The target was Photosystem II extrinsic protein V from Emiliania huxleyi, with the sequence: LELDEDTRTVTLDGKGNTVVLSVEQIKRGKRLFNNACAICHVGGLTKTNPNVGLDVEALSLATPPRDNVSSLVSYLKDPMTYDGADSIAELHPSIKSADIFPKMRSLTDEDLFAISGHILVQPKVVNEKWGGGKIYY

The starting design was a 77-residue minibinder: MKIKLGKFEISEGPSFLDILLDGKLISEIYYSKDPEIILEKLERRKKRLEKRPDLSSSEIAKIIGFEAAFFLRKLLQ

Here is the predicted structure of the unmutated complex.
Amino acid sequence: LELDEDTRTVTLDGKGNTVVLSVEQIKRGKRLFNNACAICHVGGLTKTNPNVGLDVEALSLATPPRDNVSSLVSYLKDPMTYDGADSIAELHPSIKSADIFPKMRSLTDEDLFAISGHILVQPKVVNEKWGGGKIYY
Amino acid sequence: MKIKLGKFEISEGPSFLDILLDGKLISEIYYSKDPEIILEKLERRKKRLEKRPDLSSSEIAKIIGFEAAFFLRKLLQ
Repeated sequence: LELDEDTRTVTLDGKGNTVVLSVEQIKRGKRLFNNACAICHVGGLTKTNPNVGLDVEALSLATPPRDNVSSLVSYLKDPMTYDGADSIAELHPSIKSADIFPKMRSLTDEDLFAISGHILVQPKVVNEKWGGGKIYY
Repeated sequence: MKIKLGKFEISEGPSFLDILLDGKLISEIYYSKDPEIILEKLERRKKRLEKRPDLSSSEIAKIIGFEAAFFLRKLLQ
């Protein structure tokens, strides 16, 4: 298992900035993802809707694009439909809907950053095994 | 359930409708049981689609039509 600096470098925002995640941030993100997200998103899929997985392509084609830390953190605070048209906080775990989804109550901004980091690092480590629900029809 | 209609692909689940055009997901809407909210959603979504330079008026009309039909099917269940 190799987590060199290139692997730990992810896109920060929609402006082309990057950030280097620490190994501890990546480990924290994995743990939190498995606890709060994996019931639906194990392996980067979305069990309830395969059209909107967590693979790089699905993230990049969302409106706004979600293939960066800032957008993923924003999504975890107030999730939107893939086309950006409607909030789905009543249906998807988030900070905004933590009263319905109690596992979200304890997550800090640092936790959301770490979860987002895990999502962006996974395709660099396990490649096509992360998401890609359209690949094999 | 998926249906292909020309350049469109309509992917419907229990509570959502995804519409793809030329393989790209361009619309995703979730069911609401309140008829007033449904009409508000469709009007807001039409205005949003009209701002996209890559969509024709005919394509927008079809997208909104698919969304409206989805809500009608759910209301009649």

The site lay mainly on target loops, which presented the amides of N49 and N51, the acidic D83 and D86, and packing surfaces at T81, Y82, A85, I88 and L91. The binder met them with several strands and its first helix. All structures and binding outcomes described here were computed, and none was measured. Each candidate was made from, and compared with, the best design so far, termed the template. Replacements always refer to the binder.

The first candidate combined E28F and Y30M in strand 4, and scored far below the template. Binder E28 had hydrogen-bonded to target N49 and the backbone of target Y82, while binder Y30 had rested against target T81, I88 and L91. Phenylalanine cannot make those side-chain hydrogen bonds, and methionine lacks a flat ring. Either loss may have mattered, but no reliable complex emerged from which to read new contacts.

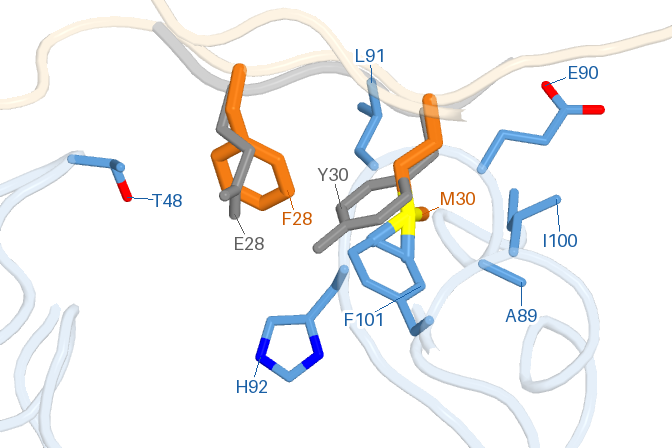
Y30M and E28F near target T48, L91, H92 and F101, with the old binder laid onto the new pose, old side chains in gray, new ones in orange and target residues in blue. Here and below, any dashes link polar atoms that lie close in one sampled model; the discussion ignores those that don't recur across predictions.

With F16H in strand 3 and S27R in strand 4, the binder was predicted to bind far more weakly. Binder F16 had lain against target N49, and binder S27 had only grazed target D83. Arginine might seem suited to a neighbouring acid, but the candidate could not be placed with confidence. Its bulk, or the smaller, more polar ring at position 16, may have been responsible.

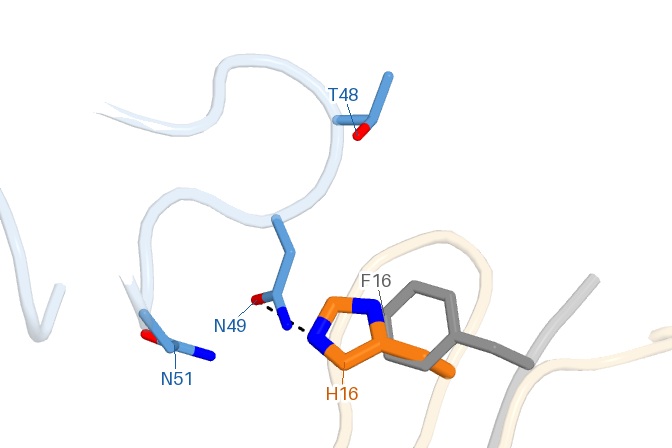
F16H beside target T48, N49 and N51.

Pairing L25M in strand 4 with K41N in helix 1 gave what was expected to be a weaker binder. Binder L25 had packed against target Y82, while binder K41 had made marginal contact with target D86. The new binding mode was uncertain. A more flexible side chain against the tyrosine and the loss of a positive charge near the aspartate were both possible costs.

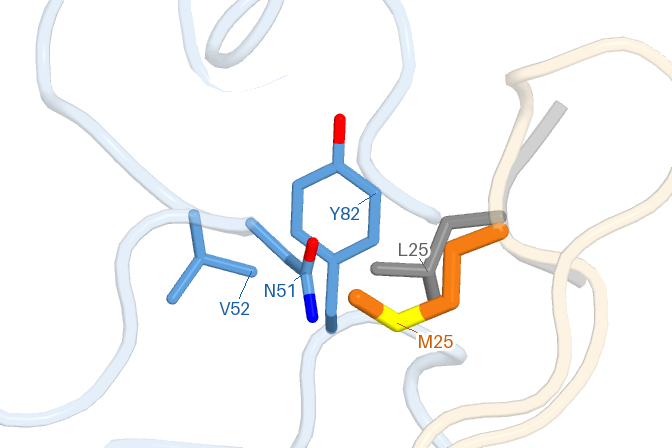
L25M with target N51, V52 and Y82.

The candidate carrying S27E in strand 4 and L55I in a loop scored far below the template. Binder L55 had no persistent target contact, whereas position 27 bordered target D83. No dependable pose was obtained. Charge repulsion was conceivable, but would not explain the earlier arginine candidate; limited room at position 27 would fit both, although neither replacement was tested alone.

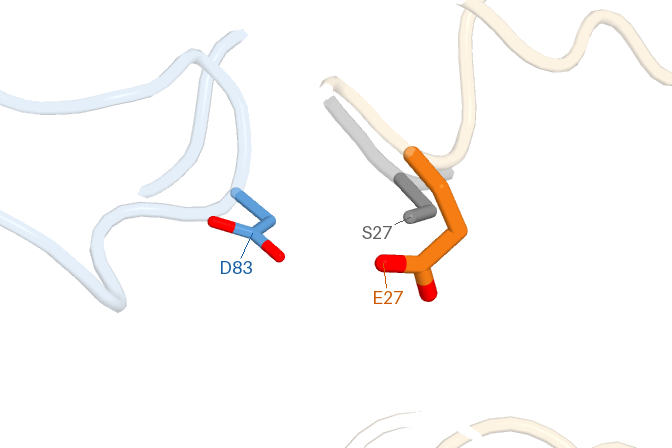
S27E next to target D83.

Introducing F16Y in strand 3 and K41V in helix 1 led to much weaker predicted binding. The first added a hydroxyl to the ring that had met target N49, and the second removed the charge near target D86. The complex was too uncertain to interpret. Both candidates with a more polar ring at binder position 16 had now fared badly, each with another replacement present.

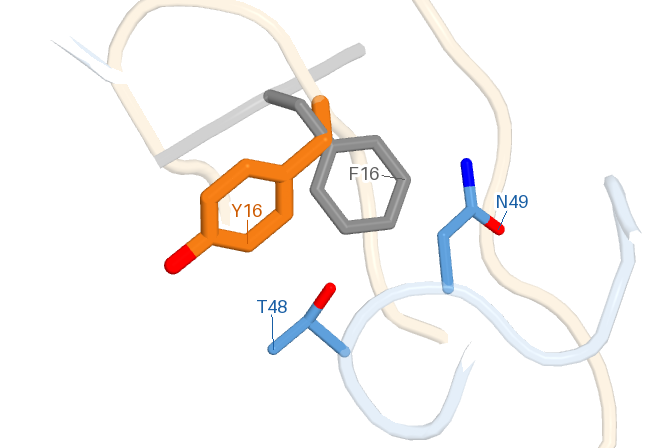
F16Y beside target T48 and N49.

A candidate with E28V in strand 4 and K41N in helix 1 scored below the template. Valine could not reproduce the side-chain hydrogen bonds from binder E28 to target N49 and Y82, and no convincing arrangement of the two proteins was found. Because K41N had also appeared in an earlier decline, the loss could not be assigned to position 28 alone. The starting design remained the template.

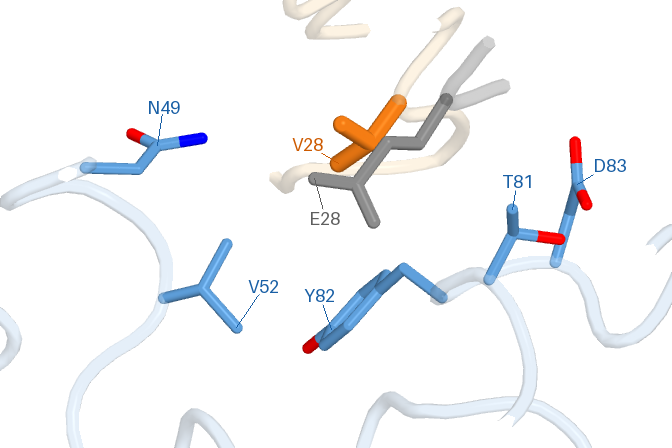
E28V among target N49, V52, T81, Y82 and D83.

With I19T in strand 3 and L25V in strand 4, the binder was predicted to bind more tightly. Where leucine had met only target Y82, valine packed against target N51, V52 and Y82. Elsewhere, binder K24 gained contact with target L61, and binder K41 settled against target D86. The shorter, branched side chain may have let the strand sit closer. Position 19 made no lasting target contact in either form, although an indirect contribution remained possible. Both replacements were carried forward.

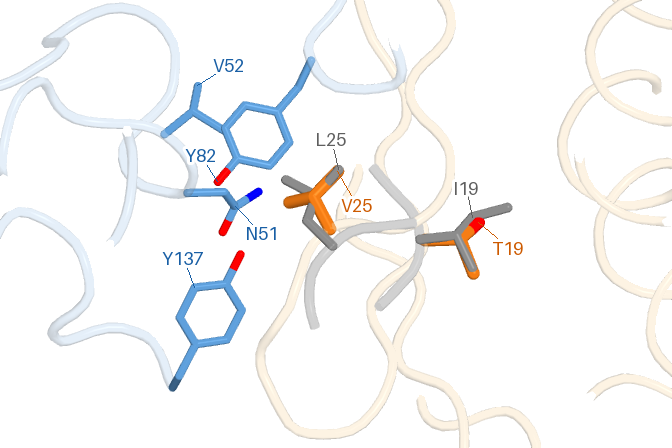
L25V and I19T with target N51, V52, Y82 and Y137.

The adjacent strand 3 replacements L17I and D18N produced a candidate that scored below this template. Binder N18 kept the hydrogen bonds to target N49 and N51, and position 17 stayed out of the interface. Farther away, binder R45 lost its salt bridges to target D83 and D86, and binder K41 lost its packing against target D86. Binder K2 reached target Y137, but binder K24 came near the like-charged target K134. These poorer electrostatics plausibly explained the decline.

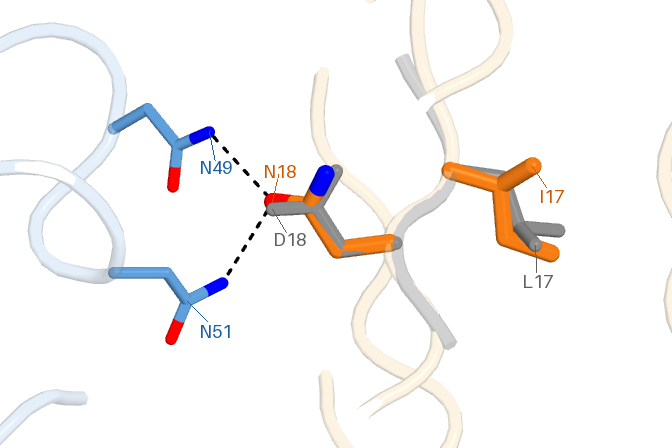
D18N and L17I with target N49 and N51.

Combining K2M in strand 1 with S11H in strand 2 was expected to give a slightly weaker binder. Histidine preserved the serine's hydrogen bond to target N51, while methionine gave up the lysine's faint contact with that residue. Binder K41 exchanged packing for a salt bridge with target D86, and binder R44 met target A85. However, binder E28 lost its hydrogen bond to target N49 and its contact with target T81, which may have narrowly outweighed the gains.

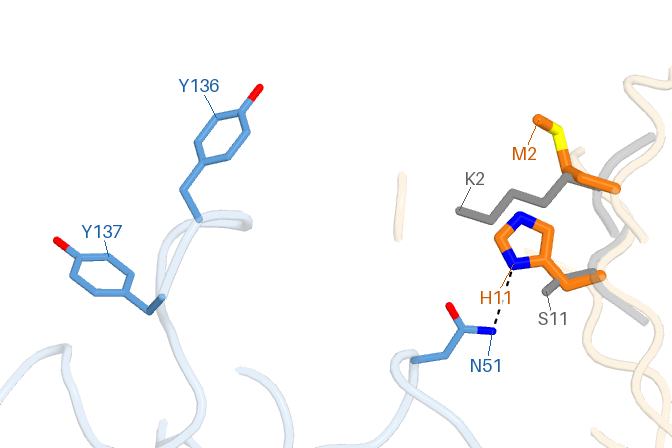
S11H and K2M near target N51, Y136 and Y137.

The candidate with S15N in a loop and F71L in helix 2 scored above the template. Binder N15 just brushed target L91, whereas the serine had made no steady target contact, and neither residue at position 71 engaged the target. The contacts did little to explain the gain. This candidate became the template.

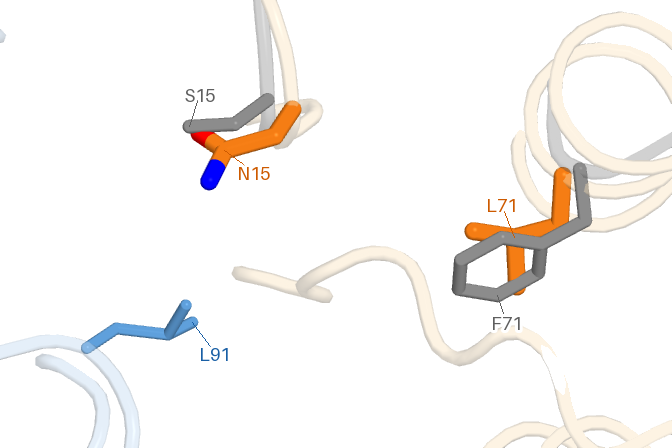
S15N and F71L, shown with target L91.

When D18N in strand 3 was paired with Y31L in a loop, the candidate scored about level with the template, which was retained. Asparagine again hydrogen-bonded to target N49 and N51, and binder position 31 had no stable target contact before or after. Binder K24 met target E57, binder R48 bonded to the backbone of target G84, and binder K41 traded packing for a salt bridge with target D86, all without net benefit. The charge at position 18 thus appeared dispensable, suggesting that the earlier decline had involved L17I or that particular combination.

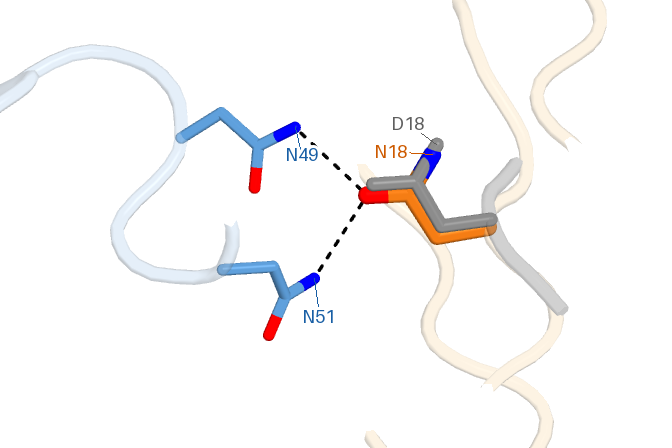
D18N beside target N49 and N51.

With L17V in strand 3 and R48L in helix 1, the design was expected to be a stronger binder. Binder R48 had hydrogen-bonded to the backbone of target D83 and lain against target A85; leucine instead packed against target D83. Binder R45 also gained a hydrogen bond to target T81. Removing one of several clustered arginines may have helped R45 to settle, although V17, still without target contact, could have contributed through the fold. Both replacements entered the template.

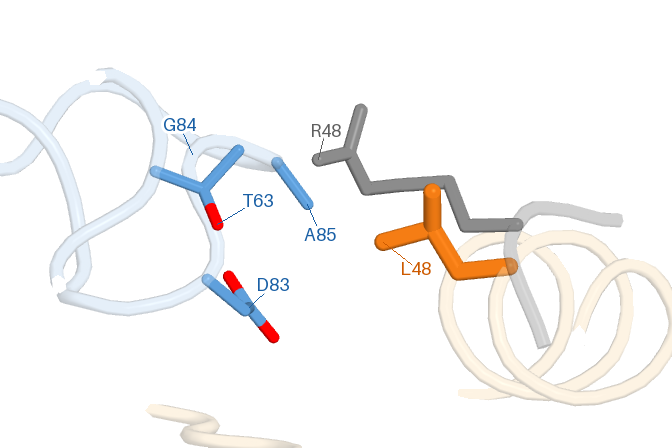
R48L with target T63, D83, G84 and A85.

The combination of Y30M in strand 4 and R45S in helix 1 scored far below the template. It removed the ring lying against target T81, I88 and L91, together with the arginine bridging target D83 and D86. Serine is too short to span those acids and has no charge to offer them. No trustworthy pose resulted, as with the earlier Y30M candidate, but the two losses could not be separated.

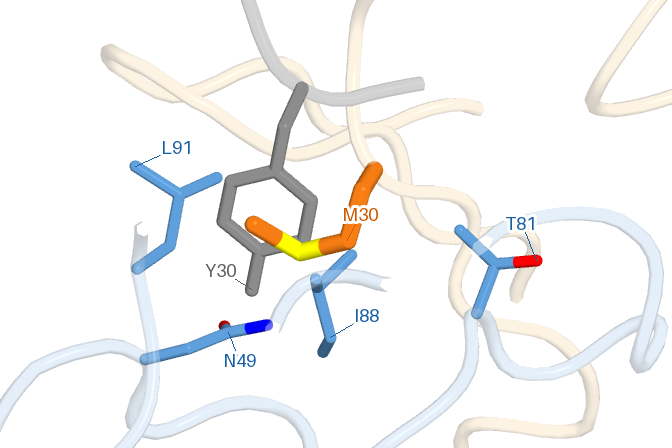
Y30M among target N49, T81, I88 and L91.

A candidate bearing E28K in strand 4 and K41Y in helix 1 was predicted to bind far more weakly. Lysine reversed the charge at position 28 and removed the hydrogen-bond acceptor used by target N49 and the Y82 backbone, while tyrosine put a neutral ring in place of the lysine beside target D86. The binder's placement was unreliable, so disruption of these polar contacts remained an inference.

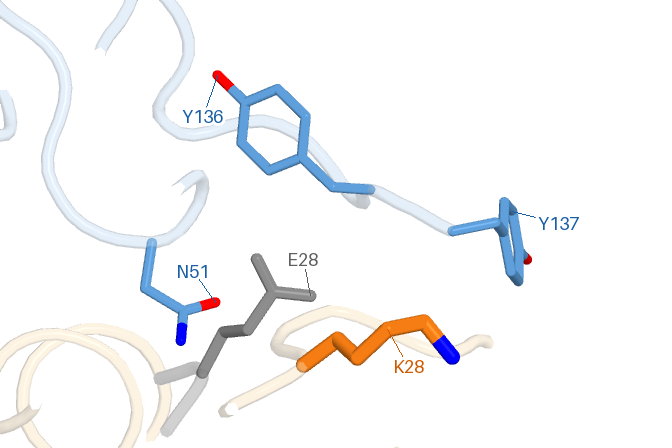
E28K with target N51, Y136 and Y137, with the old binder laid onto the new pose.

The best design overall carried S15N, L17V, I19T, L25V, R48L and F71L. It scored far above the starting design and had a confidently predicted interface.

Its sequence was: MKIKLGKFEISEGPNFVDTLLDGKVISEIYYSKDPEIILEKLERRKKLLEKRPDLSSSEIAKIIGFEAAFLLRKLLQ

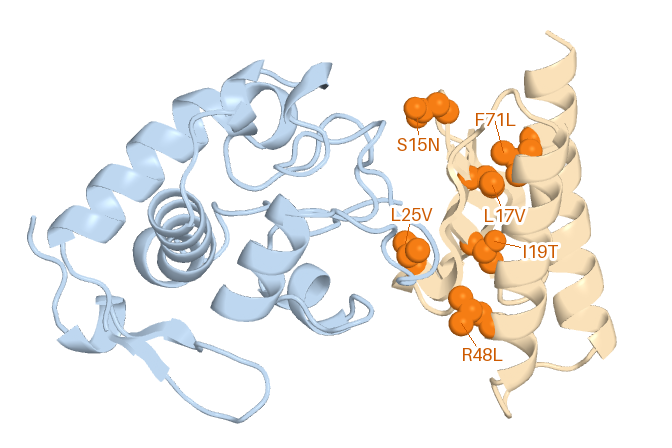
The whole final complex, with the target in pale blue, the binder in pale orange and the side chains that differ from the start as orange spheres.

Taken together, the predictions favored a binder that met the target's asparagines with hydrogen bonds and its aspartates with positive charge. Binder S11, D18 and E28 served target N49 and N51, with histidine at 11 and asparagine at 18 able to keep the local bonds. Binder K41, R44 and R45 faced the acidic loop containing target D83 and D86. For packing, the favored binder residues were phenylalanine at 16 against target N49, leucine at 20 against target N51, a compact valine at 25 against target V52 and Y82, tyrosine at 30 against target T81, I88 and L91, and leucine at 48 against target D83.

The predictions disfavored candidates that made binder position 28 hydrophobic or basic, removed the ring at 30, neutralized 41 or 45, put a more polar ring at 16, or placed a long, charged side chain at 27. Because replacements came in pairs, these preferences were inferred from combinations. Every predicted gain left binder E28, Y30 and R45 in place and changed other parts of the protein.